The target is a porin, a barrel-shaped membrane channel protein.

Target sequence: MKKLLPLTLLALLPMTSTAGGYVDLRAEYRSTTDQYRSRFIVGHHFDNGYGLETLTNVRHAAGAYDETKVINTEFTHYYTYAINDNFMLNPGVVMNFQGSNTFLMPYLKLNYNFDNGLFVHGRYRYDFSTEALVNDYGNEETAKRNRYDIWTGYNTDKYMISYAFTYFDQITHHTTELATGDLHAREHTVKAVYKWKPTVRPYAEVVDADTVQSENDKTDWRFRVGVNFSF

The site combines an arginine-rich patch with a broad, largely hydrophobic surface of strands and a neighboring helix. The minibinder meets the first with an aspartate-rich loop and the second with two helices.

Starting binder: YYDDDHHHHDDDDDDDDDDDDDDDDVANLMERLFSFLIFYVFFYDDVDEEELQALIRVLHSIFFSYNFYRFFSKLFR

Structure prediction before any mutation:
């Protein structure tokens, strides 16, 4: 089946000719591994509510910005459905390619925005590998994981500040799929966005993530700066 | 409506396995292209908004096509 050509043409033509495109560039530093990372997001939100997003994460050698390696590539398909002026749904699916593995990650995000700029968003995501992976016991089975995210914050014409809590619940005994090396993991994130221009929005984030890779339950502090460009 | 909430990406830790078939040279090129965009936007005086939008659209198309190719290459390898 020759499906690659139509998909390639679909990606190029509509996105260059219509509003709704975006590019998000982010740099990150992780304290427990002394590691710099970069993330490149390119996406498009169409007028009919459909959205398509691609992402590449890269990492570098400890303490440096060299020896670039690709961590993963993601393709996300999502839809935006407005229930009313204050409440939106985002069903979606992430296709994540990392190493020799492929994961599918269907999700539903619920977004409530108060009239005064406060907001609460929540997302449930279910992640599974497309092929059986060797589990902690040496047996092969599909890896499966639940992910829960909640965001709350305050959004104005000039800035946005948010707090996010993320919780992972690894269903199958594939503890190496979480940074903790356990069946559970959590993250706390604070984000601040400066709306310099409608089309250029720099931001910063700080993450408090747990990890067993750090000794004695130390927090993996992650510091991020980025910019969102849109058209 | 301030839609900076395209948080569809999973910022999970990986297992530190490298992708043995990834294209490190192209990833470096993408970092350089986006660094140029940052420099152009924040340090070059008199940035024309239409020129900025055109540049963003071109980089959007190039990077999207690259990621699309990577994904389908790996899917059909």
């Amino acid at each position: 089946m020759k499906k690659l050509l139509p998909l390639t043409l679909l990606a190029l033509l509509p996105m260059t000719s219509t509003a709704g495109g975006y590019v998000d560039l982010r740099a990150e530093y992780r304290s427990t591994t002394d590691q710099y990372r970069s993330r490149f997001i390119v996406g498009h939100h169409f007028d009919n509510g459909y959205g398509l997003e691609t992402l590449t994460n890269v990492r570098h050698a400890a303490g440096a910005y060299d020896e670039t390696k690709v961590i993963n590539t993601e393709f996300t398909h999502y839809y935006t459905y407005a229930i009313n002026d204050n409440f939106m749904l985002n069903p979606g699916v992430v296709m994540n390619f990392q190493g020799s593995n492929t994961f599918l990650m269907p999700y539903l995000k619920l977004n409530y925005n108060f009239d005064n700029g406060l907001f609460v968003h929540g997302r449930y995501r279910y992640d599974f590998s497309t092929e059986a992976l060797v589990n902690d016991y040496g047996n092969e089975e599909t890896a499966k994981r639940n992910r829960y995210d909640i965001w709350t914050g305050y959004n104005t014409d000039k800035y946005m500040i948010s707090y996010a809590f993320t919780y992972f619940d690894q269903i199958t005994h594939h503890t190496t799929e979480l940074a903790t090396g356990d069946l559970h993991a959590r993250e706390h994130t604070v984000k601040a966005v400066y709306k310099w221009k409608p089309t250029v929005r720099p931001y910063a984030e700080v993450v408090d993530a747990d990890t067993v890779q750090s000794e004695n339950d130390k927090t993996d502090w992650r510091f991020r700066v980025g910019v969102n460009f849109s058209f | 409506y301030y839609d900076d909430d395209h948080h569809h990406h999973d910022d999970d830790d990986d297992d530190d396995d490298d992708d043995d078939d990834d294209d490190d040279d192209v990833a470096n090129l993408m970092e350089r292209l986006f660094s140029f965009l940052i420099f152009y936007v924040f340090f070059y005086d008199d940035v024309d908004e239409e020129e900025l939008q055109a540049l963003i659209r071109v980089l959007h198309s190039i990077f999207f096509s690259y990621n699309f190719y990577r994904f389908f290459s790996k899917l059909f390898r």

All structures and outcomes here come from computation, not experiment. Each step makes substitutions in the working design, the best binder so far, and is compared with it.

## Step 1

What is the net effect of D5L/D11Q/F64L on binding? None is predicted, and the working design stays. Q11 gives up salt bridges to target R26 and R224 but escapes repulsion from E205. L64 covers less hydrophobic surface than phenylalanine, while L5 finds new packing around target F119. Gains and losses may cancel.

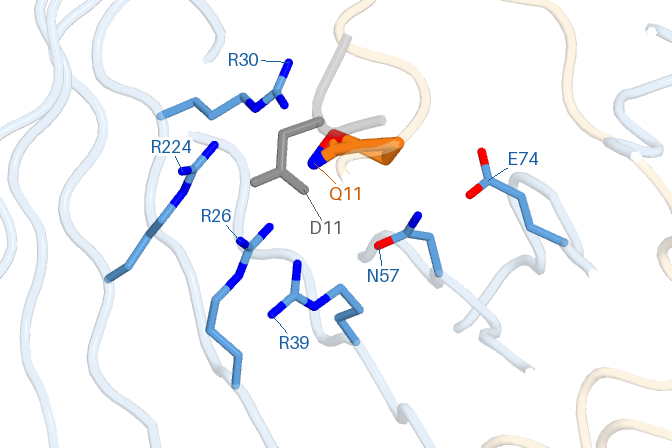
D11Q near target R26 and R224, with the old side chain gray, the new one orange and target residues blue. Here and below, any dashes link polar atoms that lie close in one sampled model; the text follows the consensus of the predictions, so the two can differ.

## Step 2

Is D22N/F42A/F76Y good or bad for binding? Bad, by prediction, with no reliable pose. Removing the helix 1 ring that rests on target W196 and V227 is a plausible cause, though untested alone. D22 had no stable partner, and F76 touched target L4.

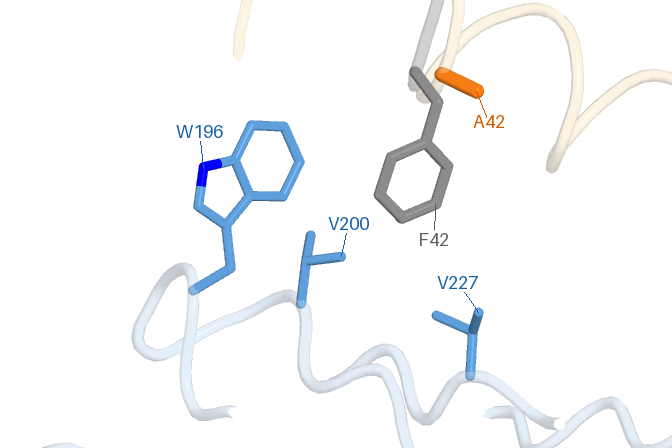
F42A beside target W196, V200 and V227.

## Step 3

Is binding lower or higher after L37N/Q53R/F72Y? It is predicted to be lower, and the pose is uncertain. The substitutions put polar groups where L37 met target F229 and F72 met target L4. They also replace Q53, which hydrogen-bonds to the target's S230 backbone. Any of these could contribute.

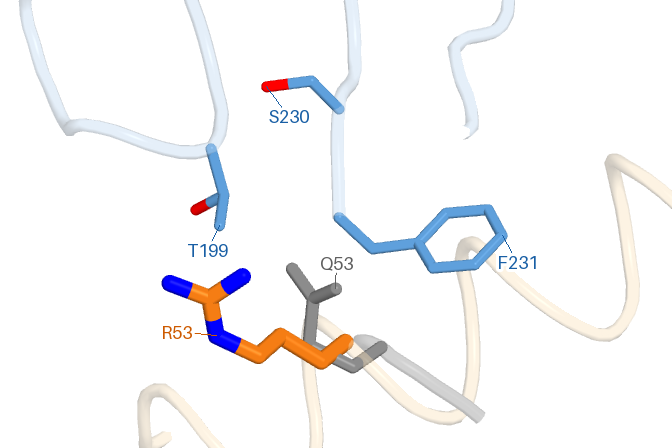
Q53R near target S230 and F231.

## Step 4

Would F71M disrupt binding? No, it enhances predicted binding and enters the working design. In helix 2, methionine keeps the contact with target F75 and trades M95 for F97, while binder N67 also reaches F75. A flexible chain may fit between these rings better than another rigid ring.

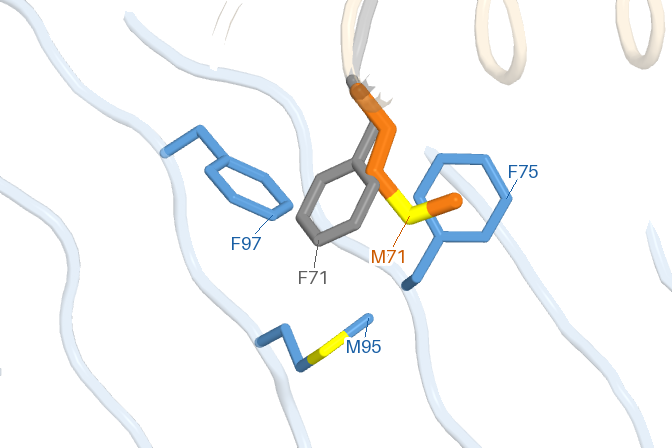
F71M among target F75, M95 and F97.

## Step 5

What does D23V do to binding overall? Nothing appreciable is predicted, so it is dropped. D23, in helix 1, only grazed target V70. Valine packs against target E67, but binder D24 loses its salt bridge to K69, suggesting an even trade.

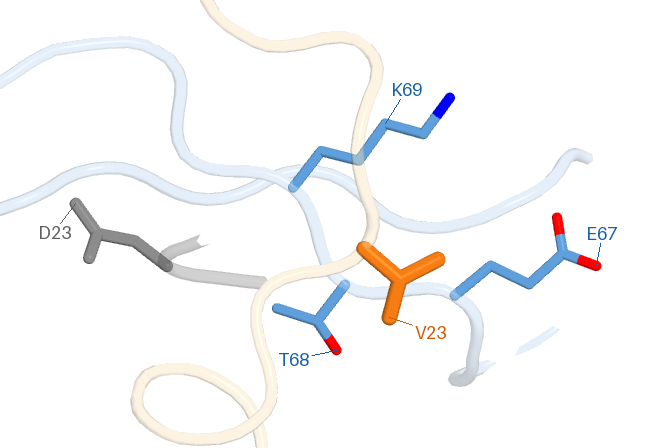
D23V near target E67, T68 and K69, with the old binder overlaid on the new pose.

## Step 6

Does K74E help or hurt? Neither, in the model, and K74 stays. Both side chains lie against target F97 and hydrogen-bond to the G99 backbone, so the sign of the charge seems unimportant here.

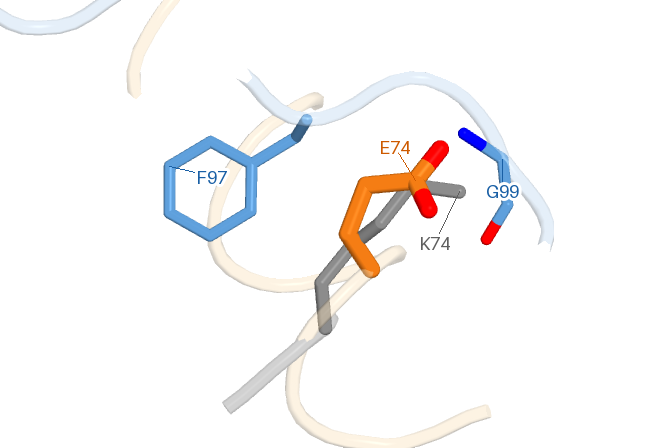
K74E beside target F97 and G99.

## Step 7

Is binding weaker or stronger with H7R/H9N/R57K? Predicted binding is essentially the same, and the working design stands. R7 and N9 only brush the target, with N9 losing a backbone hydrogen bond to R39. K57 loses the bond to target T16 but still packs on F231. These hydrogen bonds appear dispensable.

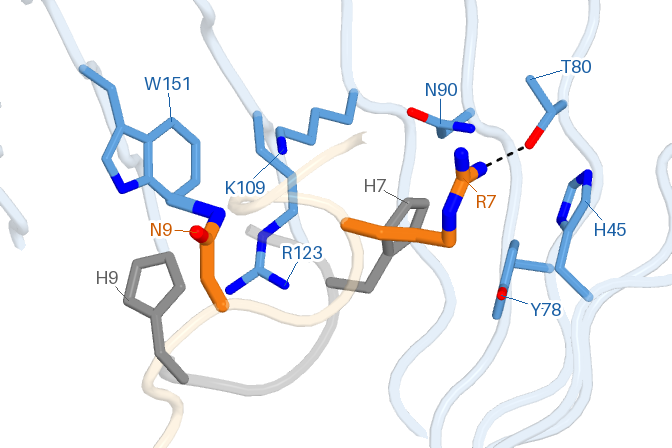
H9N and H7R near target Y78, K109 and R123.

## Step 8

Would D5F/D24N/I56L disturb binding? No, predicted binding improves, and all three are carried forward. L56 adds target V23 to the F229 and F231 contacts that isoleucine made. N24 loses the salt bridge to target K69 but keeps a hydrogen bond to the V70 backbone, and position 5 still has no lasting partner. Fuller packing at 56 could explain the gain, though no variant isolates it.

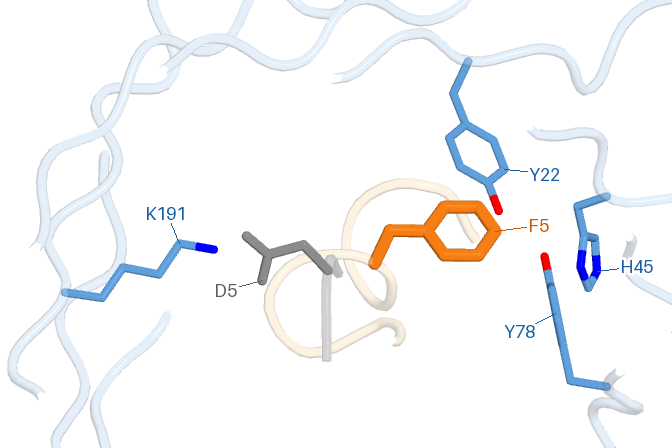
D5F with target Y22, H45, Y78 and K191.

## Step 9

What is the net result of F64H? A large predicted loss of binding. F64 sits in helix 2 against target L12, M15, V42 and L52. Histidine instead hydrogen-bonds to the target's A11 backbone and packs on P14 and M15, and the pose shifts. Since leucine was tolerated in step 1, polarity is the likely problem.

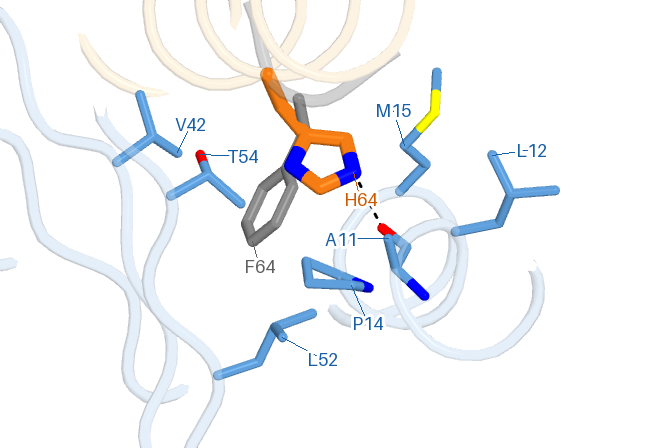
F64H among target A11, L12, M15, V42 and L52.

## Step 10

Is F5L/D16S/F42L good or bad for binding? Very bad, the model predicts. Loop positions 5 and 16 have no firm contacts before or after, whereas L42 loses the ring's hold on target W196, P202 and V227. As in step 2, the inference is that position 42 needs reach.

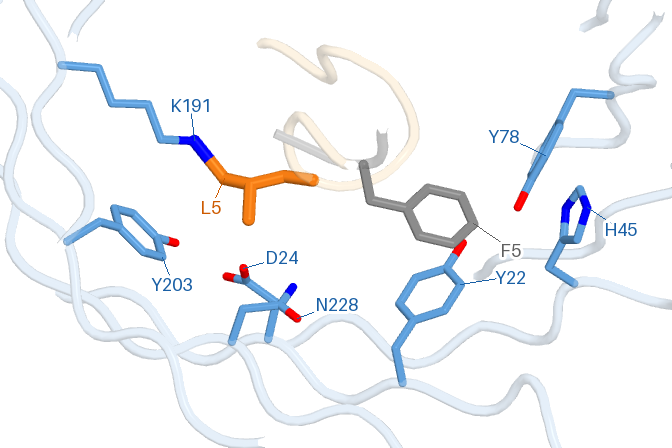
F5L near target Y22, Y78 and K191.

## Step 11

Does binding fall or rise with H60E? It falls in the prediction. Glutamate gains a hydrogen bond to target H44 but loses the one to the G43 backbone, along with packing on V23. A charge between target V42 and F231 is probably costly to shield from water.

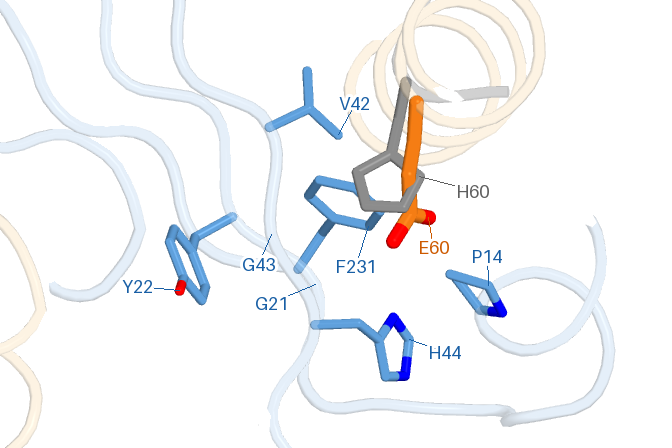
H60E beside target V42, G43, H44 and F231.

## Step 12

Would F5D/V41M/R70M disrupt binding? Yes, severely in the model, and the pose moves. D5 pairs with target K191 but approaches the like charge of target D24. M70 loses the hydrogen bond to target T73. M41 adds target W196 and V200, yet binder F42 loses P202 and V227, possibly through crowding. The causes cannot be separated.

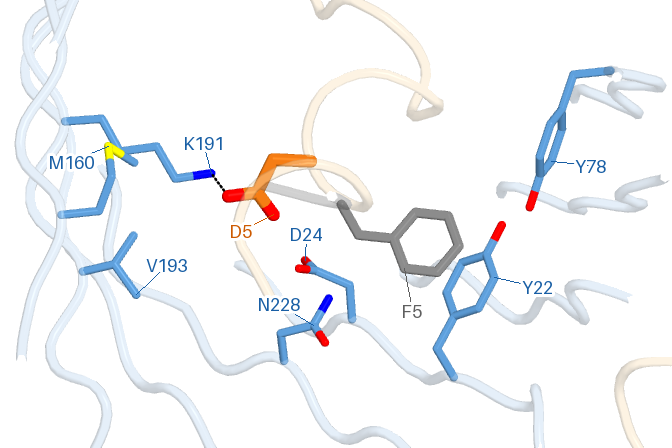
F5D near target D24 and K191.

## Step 13

What is the overall effect of F34L/N67S/K74E? A predicted net loss, with a shifted pose. L34 retains target L25 and F40. The shorter S67 keeps its hydrogen bond to target T54 but loses those to T56 and the L55 backbone. E74 loses hydrogen bonds to the target backbone, although this substitution alone was neutral earlier. No single culprit emerges.

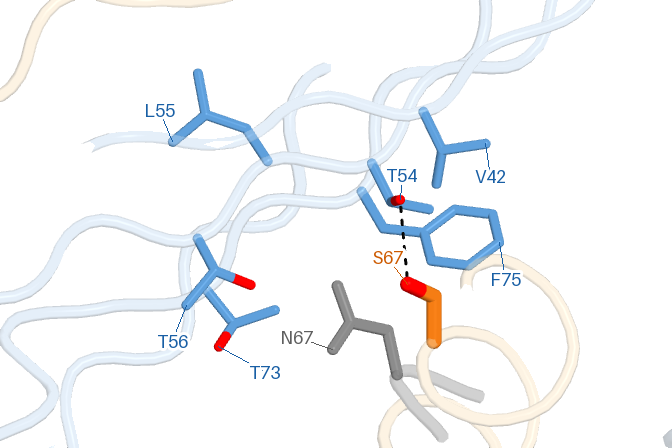
N67S beside target T54, L55, T56 and F75.

## Step 14

Is F34K favorable or unfavorable? Strongly unfavorable for predicted binding. Lysine hydrogen-bonds to target S38 but leaves F40, and binder I38 loses target L25 and F229. A charge on this greasy surface seems to unsettle helix 1.

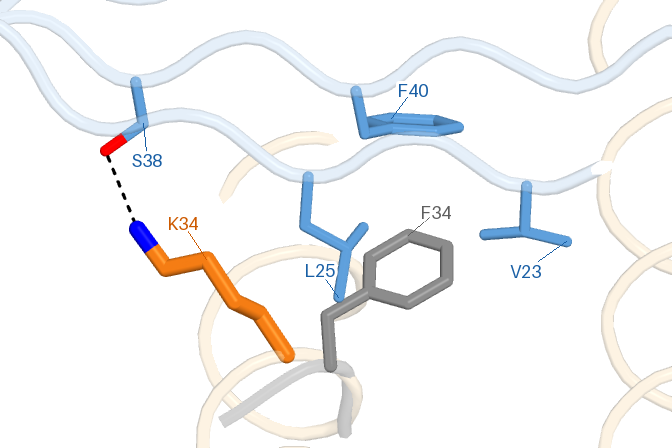
F34K among target L25, S38 and F40.

## Step 15

Is binding lower or higher after F34A/N67G/F72Y? Neither, by prediction, so the working design is unchanged. The pose shifts, A34 still touches target L25 and F40, G67 loses asparagine's hydrogen bonds, and Y72 settles on target L4. Neither F34 nor N67 appears indispensable, but the contacts do not explain why this fares better than step 13.

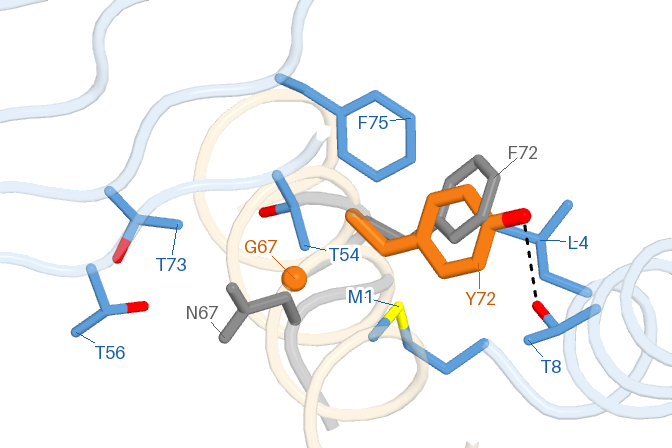
N67G and F72Y near target L4, T54, T56 and F75.

## Step 16

Would H60F/R70Y/F72Y impair binding? No, binding is predicted to strengthen, and all three join the working design. F60 gives up histidine's hydrogen bond and V23 contact but adds target L12, M15 and T16 while keeping V42 and F231. Y70 trades a hydrogen bond to target T73 for packing on T73 and F97, and Y72 rests on target L4. Broader packing by these rings probably drives their shared gain.

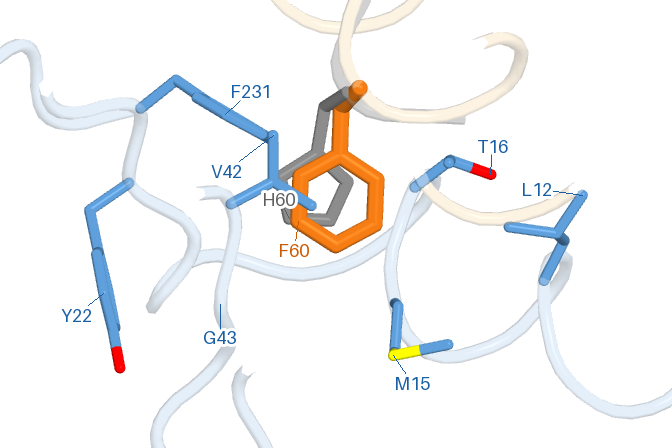
H60F among target L12, M15, T16, V42 and F231.

## Step 17

What is the net effect of D3Y/D45P/F76N? None is predicted, and they are not kept. D3 only skimmed target K109, whereas Y3 packs on Y22, R201 and S230. Positions 45 and 76 have no stable contacts either way. The loss of binder F34's contact with target V23 may offset the new packing.

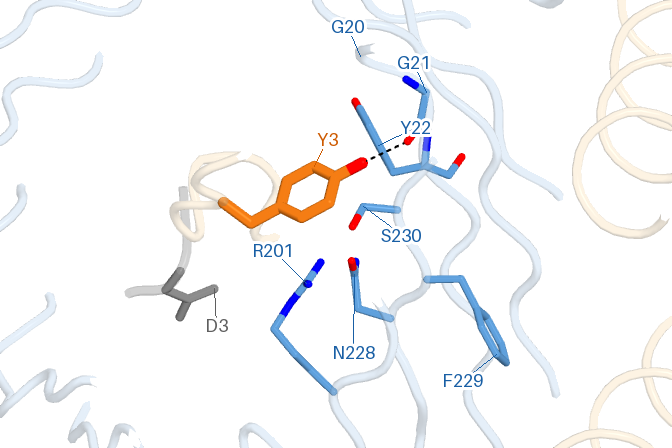
D3Y near target Y22, R201 and S230, with the old binder overlaid on the new pose.

## Step 18

Is F5Q/D18Y/F60L good or bad for binding? Bad, as modelled. L60 keeps target M15, V42 and F231 but no longer reaches L12 or T16. Y18 loses the backbone pairing with target V70, and binder D17 loses its salt bridge to R59. Q5's new contacts with target M88 and K109 apparently do not compensate.

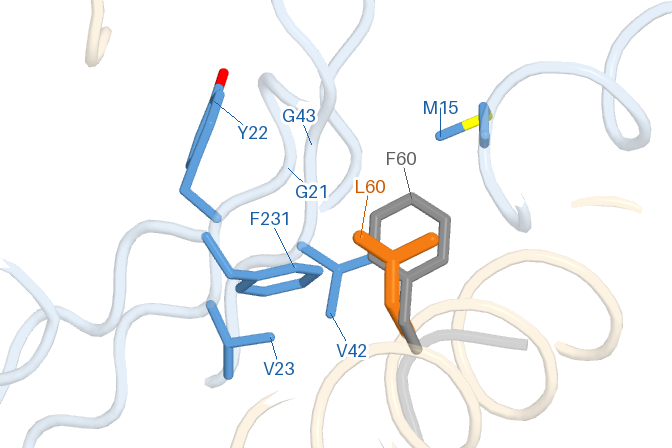
F60L beside target M15, V42 and F231.

## What the target wants

The best design is that of step 16, carrying D5F/D24N/I56L/H60F/R70Y/M71 in place of the starting residues, where M71 comes from F71M, together with F72Y. Its modelled interface is confident, and its predicted binding is far better than at the start.

Final binder: YYDDFHHHHDDDDDDDDDDDDDDNDVANLMERLFSFLIFYVFFYDDVDEEELQALLRVLFSIFFSYNFYYMYSKLFR

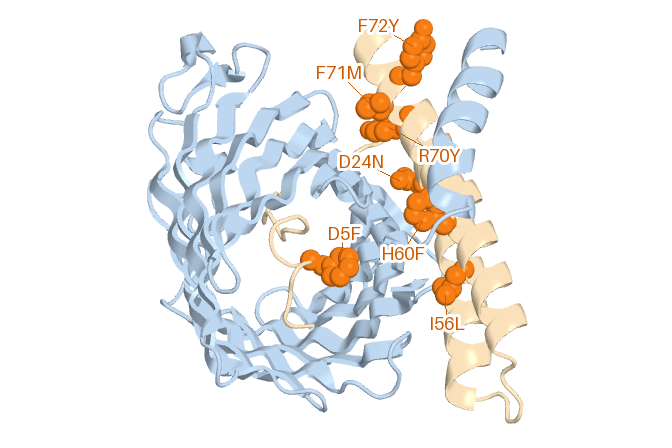
The final complex, with the target pale blue, the binder pale orange and side chains that differ from the start as orange spheres.

The predictions favor a continuous hydrophobic face on both binder helices. In helix 1, that means nonpolar residues at 34, 37, 38 and 41 against target L25, F40 and F229, and probably a ring at 42 against W196 and V227. In helix 2, they favor methionine at 71 between target F75 and F97, and phenylalanine or leucine at 64 near V42. Leucine at 56, phenylalanine at 60 and tyrosines at 70 and 72 are supported as parts of combinations.

Binder aspartates 10 to 13 complement the target's arginines, although D11 can be replaced in one combination without predicted cost. Positions 23 and 74 are tolerant. The clearest things to avoid are a charge at 34 or 60 and a polar ring at 64: each gains a hydrogen bond, gives up hydrophobic packing and lowers predicted binding.